Q: The target is a phage-associated homing endonuclease: MITQDELTEILDYNQETGIFTWKVDKNWKIKAGSVAGSLCNGYINIMIKGKNYRAHRLAFLFMEGYIPKIVDHKDRNKLNNAWDNLRQATKSQNESNVEKRSDNTSGYKNVCWRSDLNKWRVEVRKDGKNYSGGYYAELIDAVDAANELRFELFGEFALYEQYIG
The starting minibinder is: MTEEEEQAAEDIGFILVALQHANPEQREILIKVYVRKLKIVKNVSSEERDKIAQKTYDYYAKLYEEDPKEFEKILDEKLEEFEKELNQ

Folding the sequences together gives this model.
Amino acid sequence: MITQDELTEILDYNQETGIFTWKVDKNWKIKAGSVAGSLCNGYINIMIKGKNYRAHRLAFLFMEGYIPKIVDHKDRNKLNNAWDNLRQATKSQNESNVEKRSDNTSGYKNVCWRSDLNKWRVEVRKDGKNYSGGYYAELIDAVDAANELRFELFGEFALYEQYIG
Amino acid sequence: MTEEEEQAAEDIGFILVALQHANPEQREILIKVYVRKLKIVKNVSSEERDKIAQKTYDYYAKLYEEDPKEFEKILDEKLEEFEKELNQ
Repeated sequence: MITQDELTEILDYNQETGIFTWKVDKNWKIKAGSVAGSLCNGYINIMIKGKNYRAHRLAFLFMEGYIPKIVDHKDRNKLNNAWDNLRQATKSQNESNVEKRSDNTSGYKNVCWRSDLNKWRVEVRKDGKNYSGGYYAELIDAVDAANELRFELFGEFALYEQYIG
Repeated sequence: MTEEEEQAAEDIGFILVALQHANPEQREILIKVYVRKLKIVKNVSSEERDKIAQKTYDYYAKLYEEDPKEFEKILDEKLEEFEKELNQ
């Protein structure tokens, strides 16, 4: 794992643009001042000593001296690594952004069909506890309720999903 | 996606390749345009944006490796267009 000292010796980070530049000549082709990074799987990556690093994680190392377990993009644009767009996510905040569970039939997070009730159930898990958002006959109402419950529990880190039918 | 948003996603893919090879004057222009294009696609579905940007990145990364003179010609042409956009 690269250290902050090692990183700052070889790369500079512009917190306003989110762009890294090399401070040293990397080889005959890549000169000091050149922009670092390549696009792979929707993330910007920087190869350092044969290891590939996500640029947004390196931004945290550069600015804070450590890499959080989870670094998140506030605007969900993985290409925007400006410092104001990056945030450390806690375990609780990460739960608000959890991918759909395999038994989720609605296509919306925290909304599942209850065949015994013929209704949509809203339920959000936080810190090992389950919070009920209620039961709804219509999917759009359940989606709205899930958004509200996630916002109540997680605030600015809450996922918002617009109902699209 | 609008035509403007689609073009911005393509431009992002191109700019990410171009920035790796740009001289200082080109870099200044490309960074300004890059930031602007990121704002244009802010509200676009990440899946659509990422697919277009990656496809364009892969195309131009390959072009640079196979025919860097053709890449540089395209870069010069796009920089003229980008400068025009910045002055609007």

A: All structures and outcomes here are computed predictions, not laboratory measurements.

Q: Binder Ile31, in helix 2, rests against target Thr17 and Ile19. Does the I31K variant retain, exceed or fall short of the starting design's predicted binding?

A: It falls short. Lys31 keeps only Ile19, and binder Arg27 loses target Val35. A charge probably suits this largely nonpolar patch poorly.

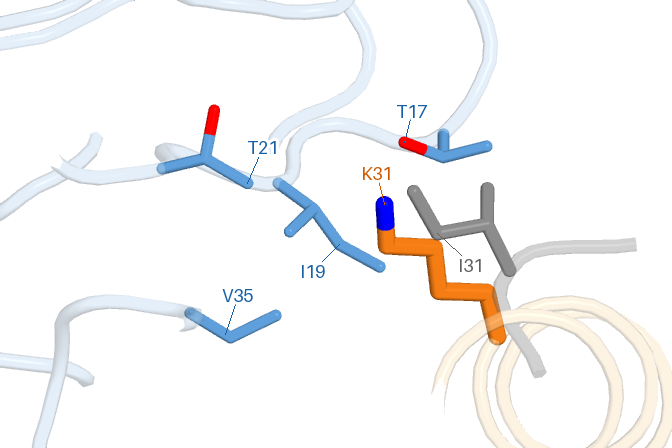
I31K, with the old side chain gray, the new one orange, and target Thr17, Ile19 and Val35 blue. Dashes in these pictures mark polar contacts in a single prediction; some don't hold up in repeat predictions, and the text doesn't count them.

Q: Binder Val41, in helix 2, grazes target Asn77. Is V41L predicted to bind more poorly?

A: No, better, and it becomes the running best. Leu41 still only grazes Asn77, leaving the gain unexplained locally. Elsewhere, binder Gln54 adds a hydrogen bond to the target's Gly42 backbone.

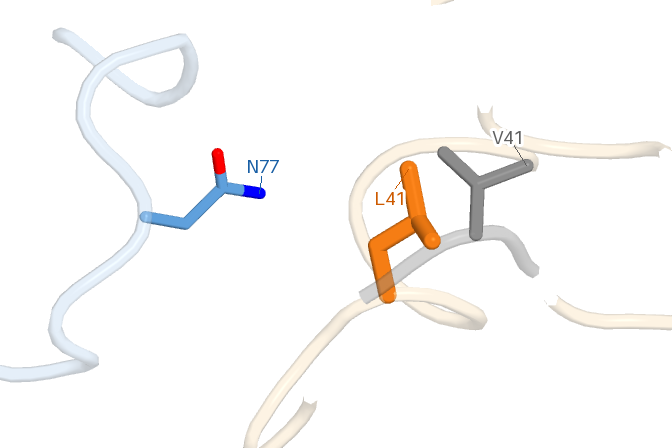
V41L beside target Asn77.

Q: Binder His21, in helix 1, brushes target Lys29, while Arg27, in helix 2, hydrogen-bonds to the target's Gly33 backbone and touches Val35. Does H21E with R27Y leave binding unchanged?

A: No, predicted binding drops sharply. Glu21 still brushes Lys29, and Tyr27 keeps Val35 but lacks the hydrogen bond. That loss may matter, though neither swap is isolated.

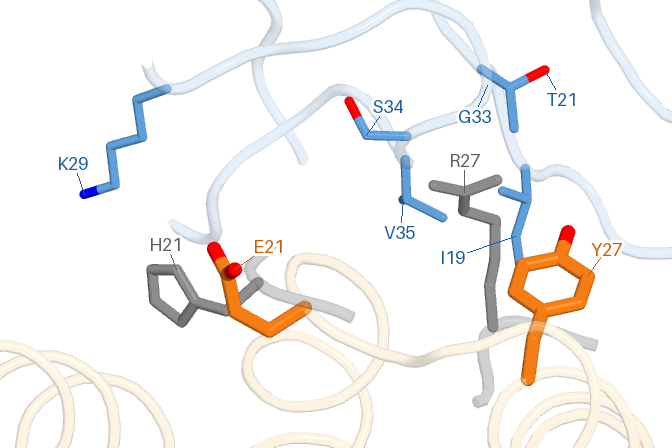
H21E and R27Y near target Lys29, Gly33 and Val35.

Q: Binder Tyr34, in helix 2, touches target Ile19 and hydrogen-bonds to Leu79's backbone. Binder Tyr57, in helix 3, lies against target Ser38 and Leu39. What is the expected effect of Y34W with Y57N?

A: It is expected to diminish binding greatly. The pose shifts, Trp34 meets target Ile19 and Ile44 without the hydrogen bond, and Asn57 keeps only Leu39. Losing either tyrosine could be responsible.

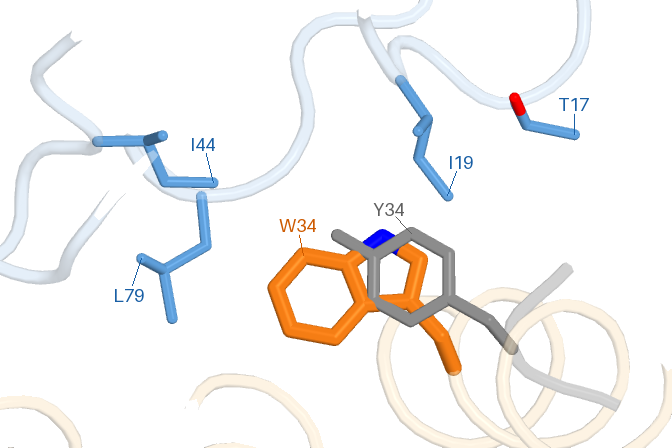
Y34W among target Ile19, Ile44 and Leu79.

Q: In the running best, binder Ile31 contacts target Ile19. Does I31K retain, exceed or fall short of that design's binding?

A: It is predicted to fall short. Lys31 reaches Ile19, but the binder shifts and its Arg27 again loses target Val35, suggesting that lysine disturbs its neighbour.

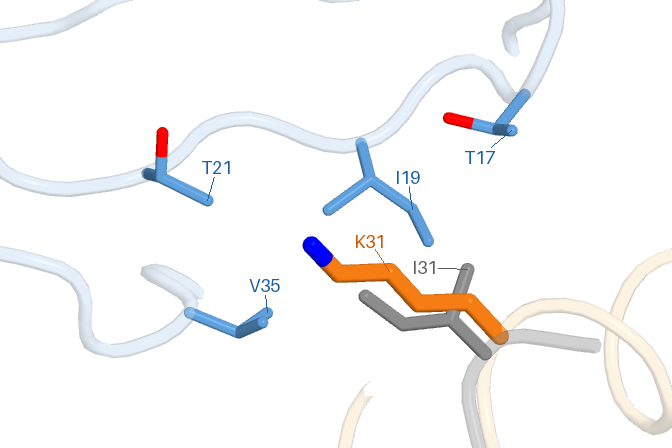
I31K near target Ile19 and Val35.

Q: Binder Leu19, in helix 1, leans on target Val35. Is the L19F variant a poorer binder?

A: No, it is modelled as about equivalent, and is not kept. Phe19 spans target Val35 and Ile19, while binder Gln54 loses its bond to target Gly42. There seems to be room for a ring.

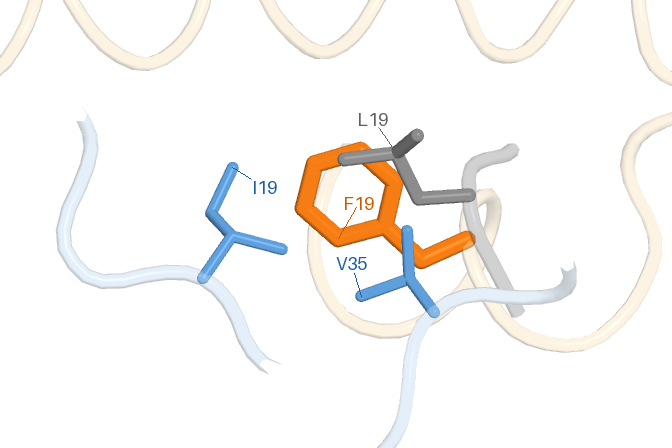
L19F beside target Ile19 and Val35.

Q: Binder Arg49, in helix 3, hydrogen-bonds to the target's Arg76 backbone and to Asn77, which it also lies against. Does R49M leave binding unchanged?

A: Yes, predicted binding is about the same, and arginine stays. The pose shifts, Met49 hardly reaches Asn77, and binder Ser45 meets target Arg76, perhaps compensating.

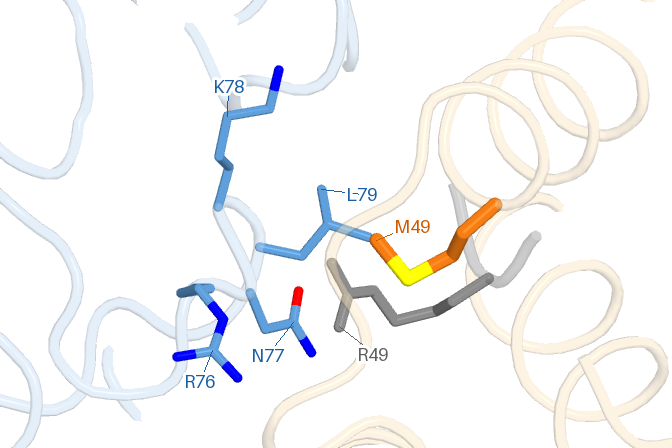
R49M near target Arg76 and Asn77.

Q: Binder Gln54, in helix 3, touches target Leu39 and hydrogen-bonds to the backbone of Leu39, Asn41 and Gly42. What should Q54E do?

A: It is expected to diminish binding. Glu54 contacts Leu39 and Asn41 and keeps the bonds except that to Leu39. A likely reason is that glutamate cannot donate a hydrogen bond to a backbone carbonyl.

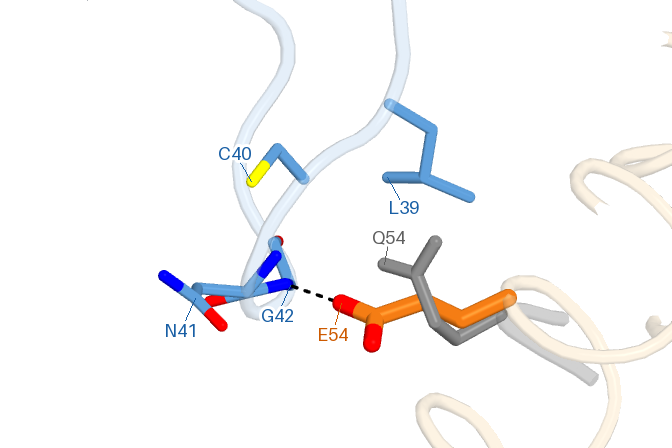
Q54E beside target Leu39, Asn41 and Gly42.

Q: In helix 3, binder Asp50 forms a salt bridge with target Lys78, and binder Tyr57 contacts target Ser38 and Leu39. How does D50Q with Y57V compare with the running best?

A: Predicted binding falls far short. No reliable placement emerges, so the new contacts are unknown. Removing the charge pair, the aromatic ring or both might explain it.

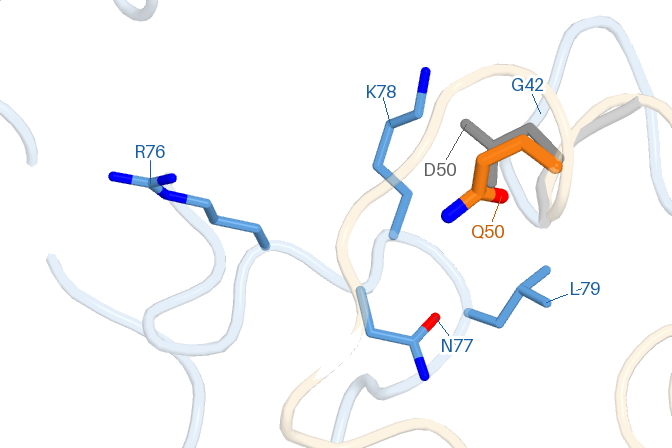
D50Q, overlaid on the earlier design's pose, near target Gly42 and Lys78.

Q: Binder Leu19 touches target Val35, and binder Ala53, in helix 3, scarcely reaches target Leu39 and Leu79. Does L19F with A53V make a poorer binder?

A: No, a better one by prediction, and both swaps are kept. Phe19 holds Val35, Val53 settles against Leu79, and binder Leu16 gains target Ile44, although some polar contacts disappear. Since L19F alone changes little, valine's added bulk probably helps, possibly together with the ring.

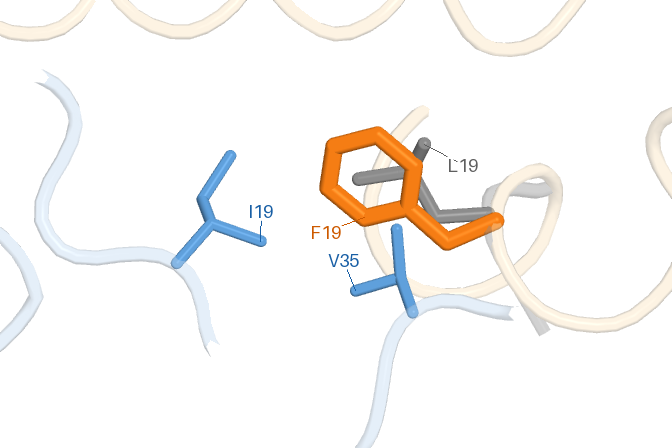
L19F with target Ile19 and Val35.

Q: Binder Ile31 still touches target Ile19 in this new running best. Does I31K leave binding unchanged here?

A: No, computed binding goes down, even though Lys31 keeps Ile19 and binder Asp50 regains its salt bridge with target Lys78. Charge beside a nonpolar surface remains the likely cost.

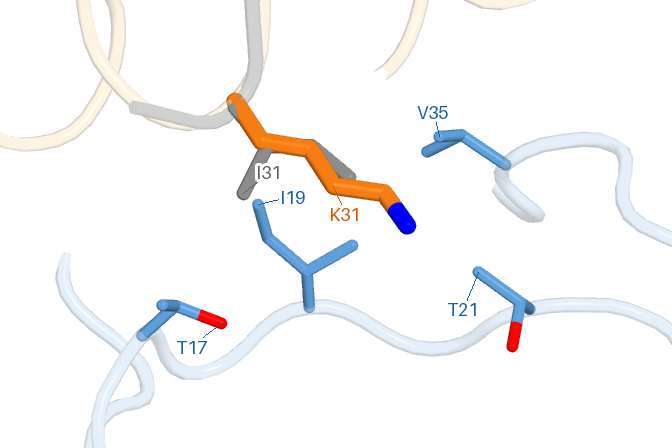
I31K facing target Thr17, Ile19 and Val35.

Q: Binder Asn43, in a loop, has no lasting target contact. What is the expected effect of N43G?

A: Essentially none is expected, and the swap is not kept. Gly43 only skims target Asp75, so this position seems peripheral.

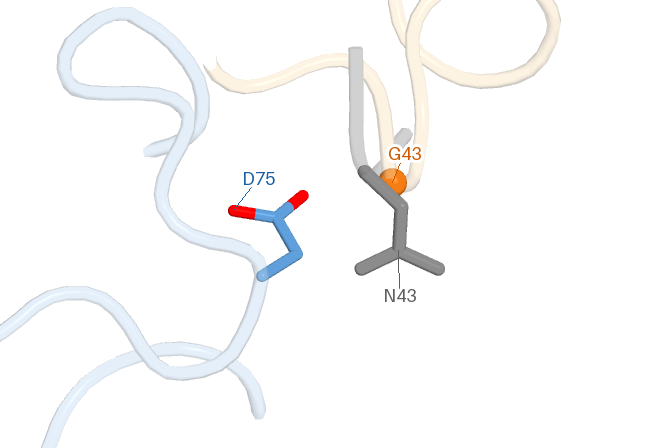
N43G near target Asp75.

Q: Binder Gln54 now simply rests on target Leu39. Does Q54L retain, exceed or fall short of the running best's binding?

A: It is predicted to fall far short. Leu54 also rests on Leu39, so the contacts do not explain the drop. Possibly the nearby target backbone needs a polar partner.

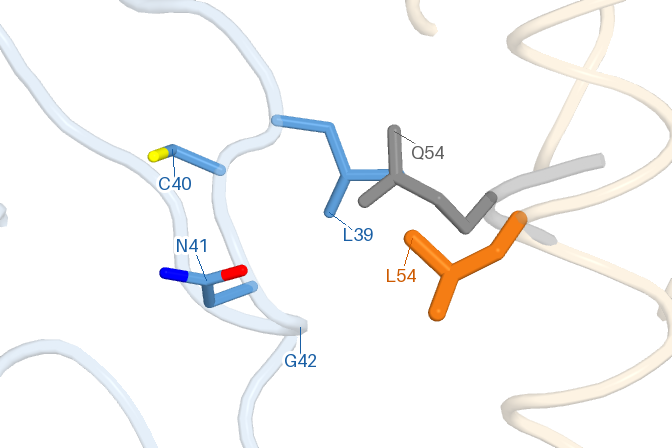
Q54L beside target Leu39, Asn41 and Gly42.

Q: Binder Val53 contacts target Leu79, and binder Gln54 contacts target Leu39. Is the variant with V53L and Q54N a poorer binder?

A: Yes, it is modelled as poorer. Leu53 trades Leu79 for Leu39, which the shorter Asn54 hardly reaches, and binder Arg49 loses its bond to target Arg76. Either size change could spoil the fit.

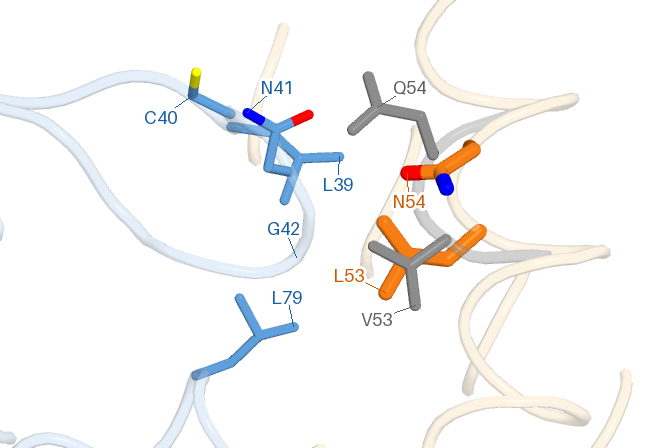
V53L and Q54N near target Leu39 and Leu79.

Q: Binder Ile12, in helix 1, just brushes target Leu79. Does I12L leave binding unchanged?

A: No, predicted binding goes up, and the swap is kept. Leu12 nestles against Leu79, probably because its different branching brings nonpolar surface within reach.

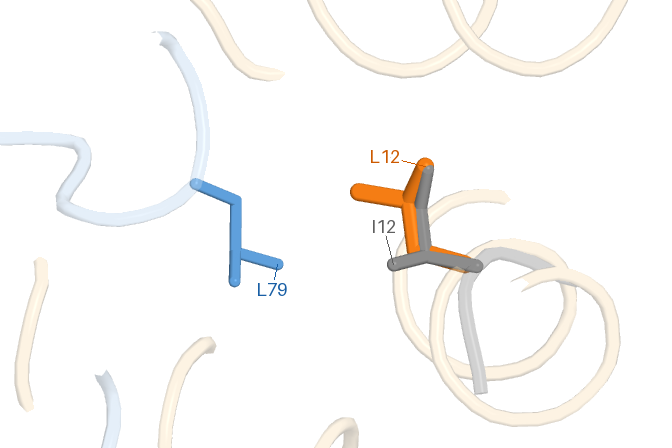
I12L beside target Leu79.

Q: Which design is best overall?

A: The one carrying I12L, L19F, V41L and A53V, predicted to bind far better than the start: MTEEEEQAAEDLGFILVAFQHANPEQREILIKVYVRKLKILKNVSSEERDKIVQKTYDYYAKLYEEDPKEFEKILDEKLEEFEKELNQ

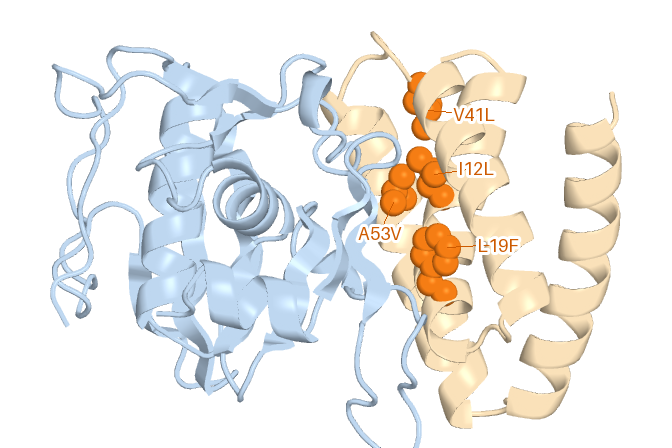
The final complex, with the target pale blue, the binder pale orange, and side chains that differ from the start as orange spheres.

Q: What does this target want from a binder?

A: The predictions favor close nonpolar packing. Binder Leu12, Leu16, Leu38 and Val53 gather around target Leu79. Binder Leu16 and Tyr57 cover target Leu39, while binder Phe19 and Ile31 cover the patch formed by target Val35 and Ile19. Leucine is also favored at binder position 41, for unclear reasons.

Among the binder's polar residues, they favor glutamine at 54, and probably Arg27 and Tyr34, which bond to the target's backbone but change only in paired swaps. Binder positions 43 and 49 tolerate the replacements tried.

They disfavor lysine at 31, glutamate or leucine at 54, and the pairs H21E with R27Y, Y34W with Y57N, D50Q with Y57V, and V53L with Q54N.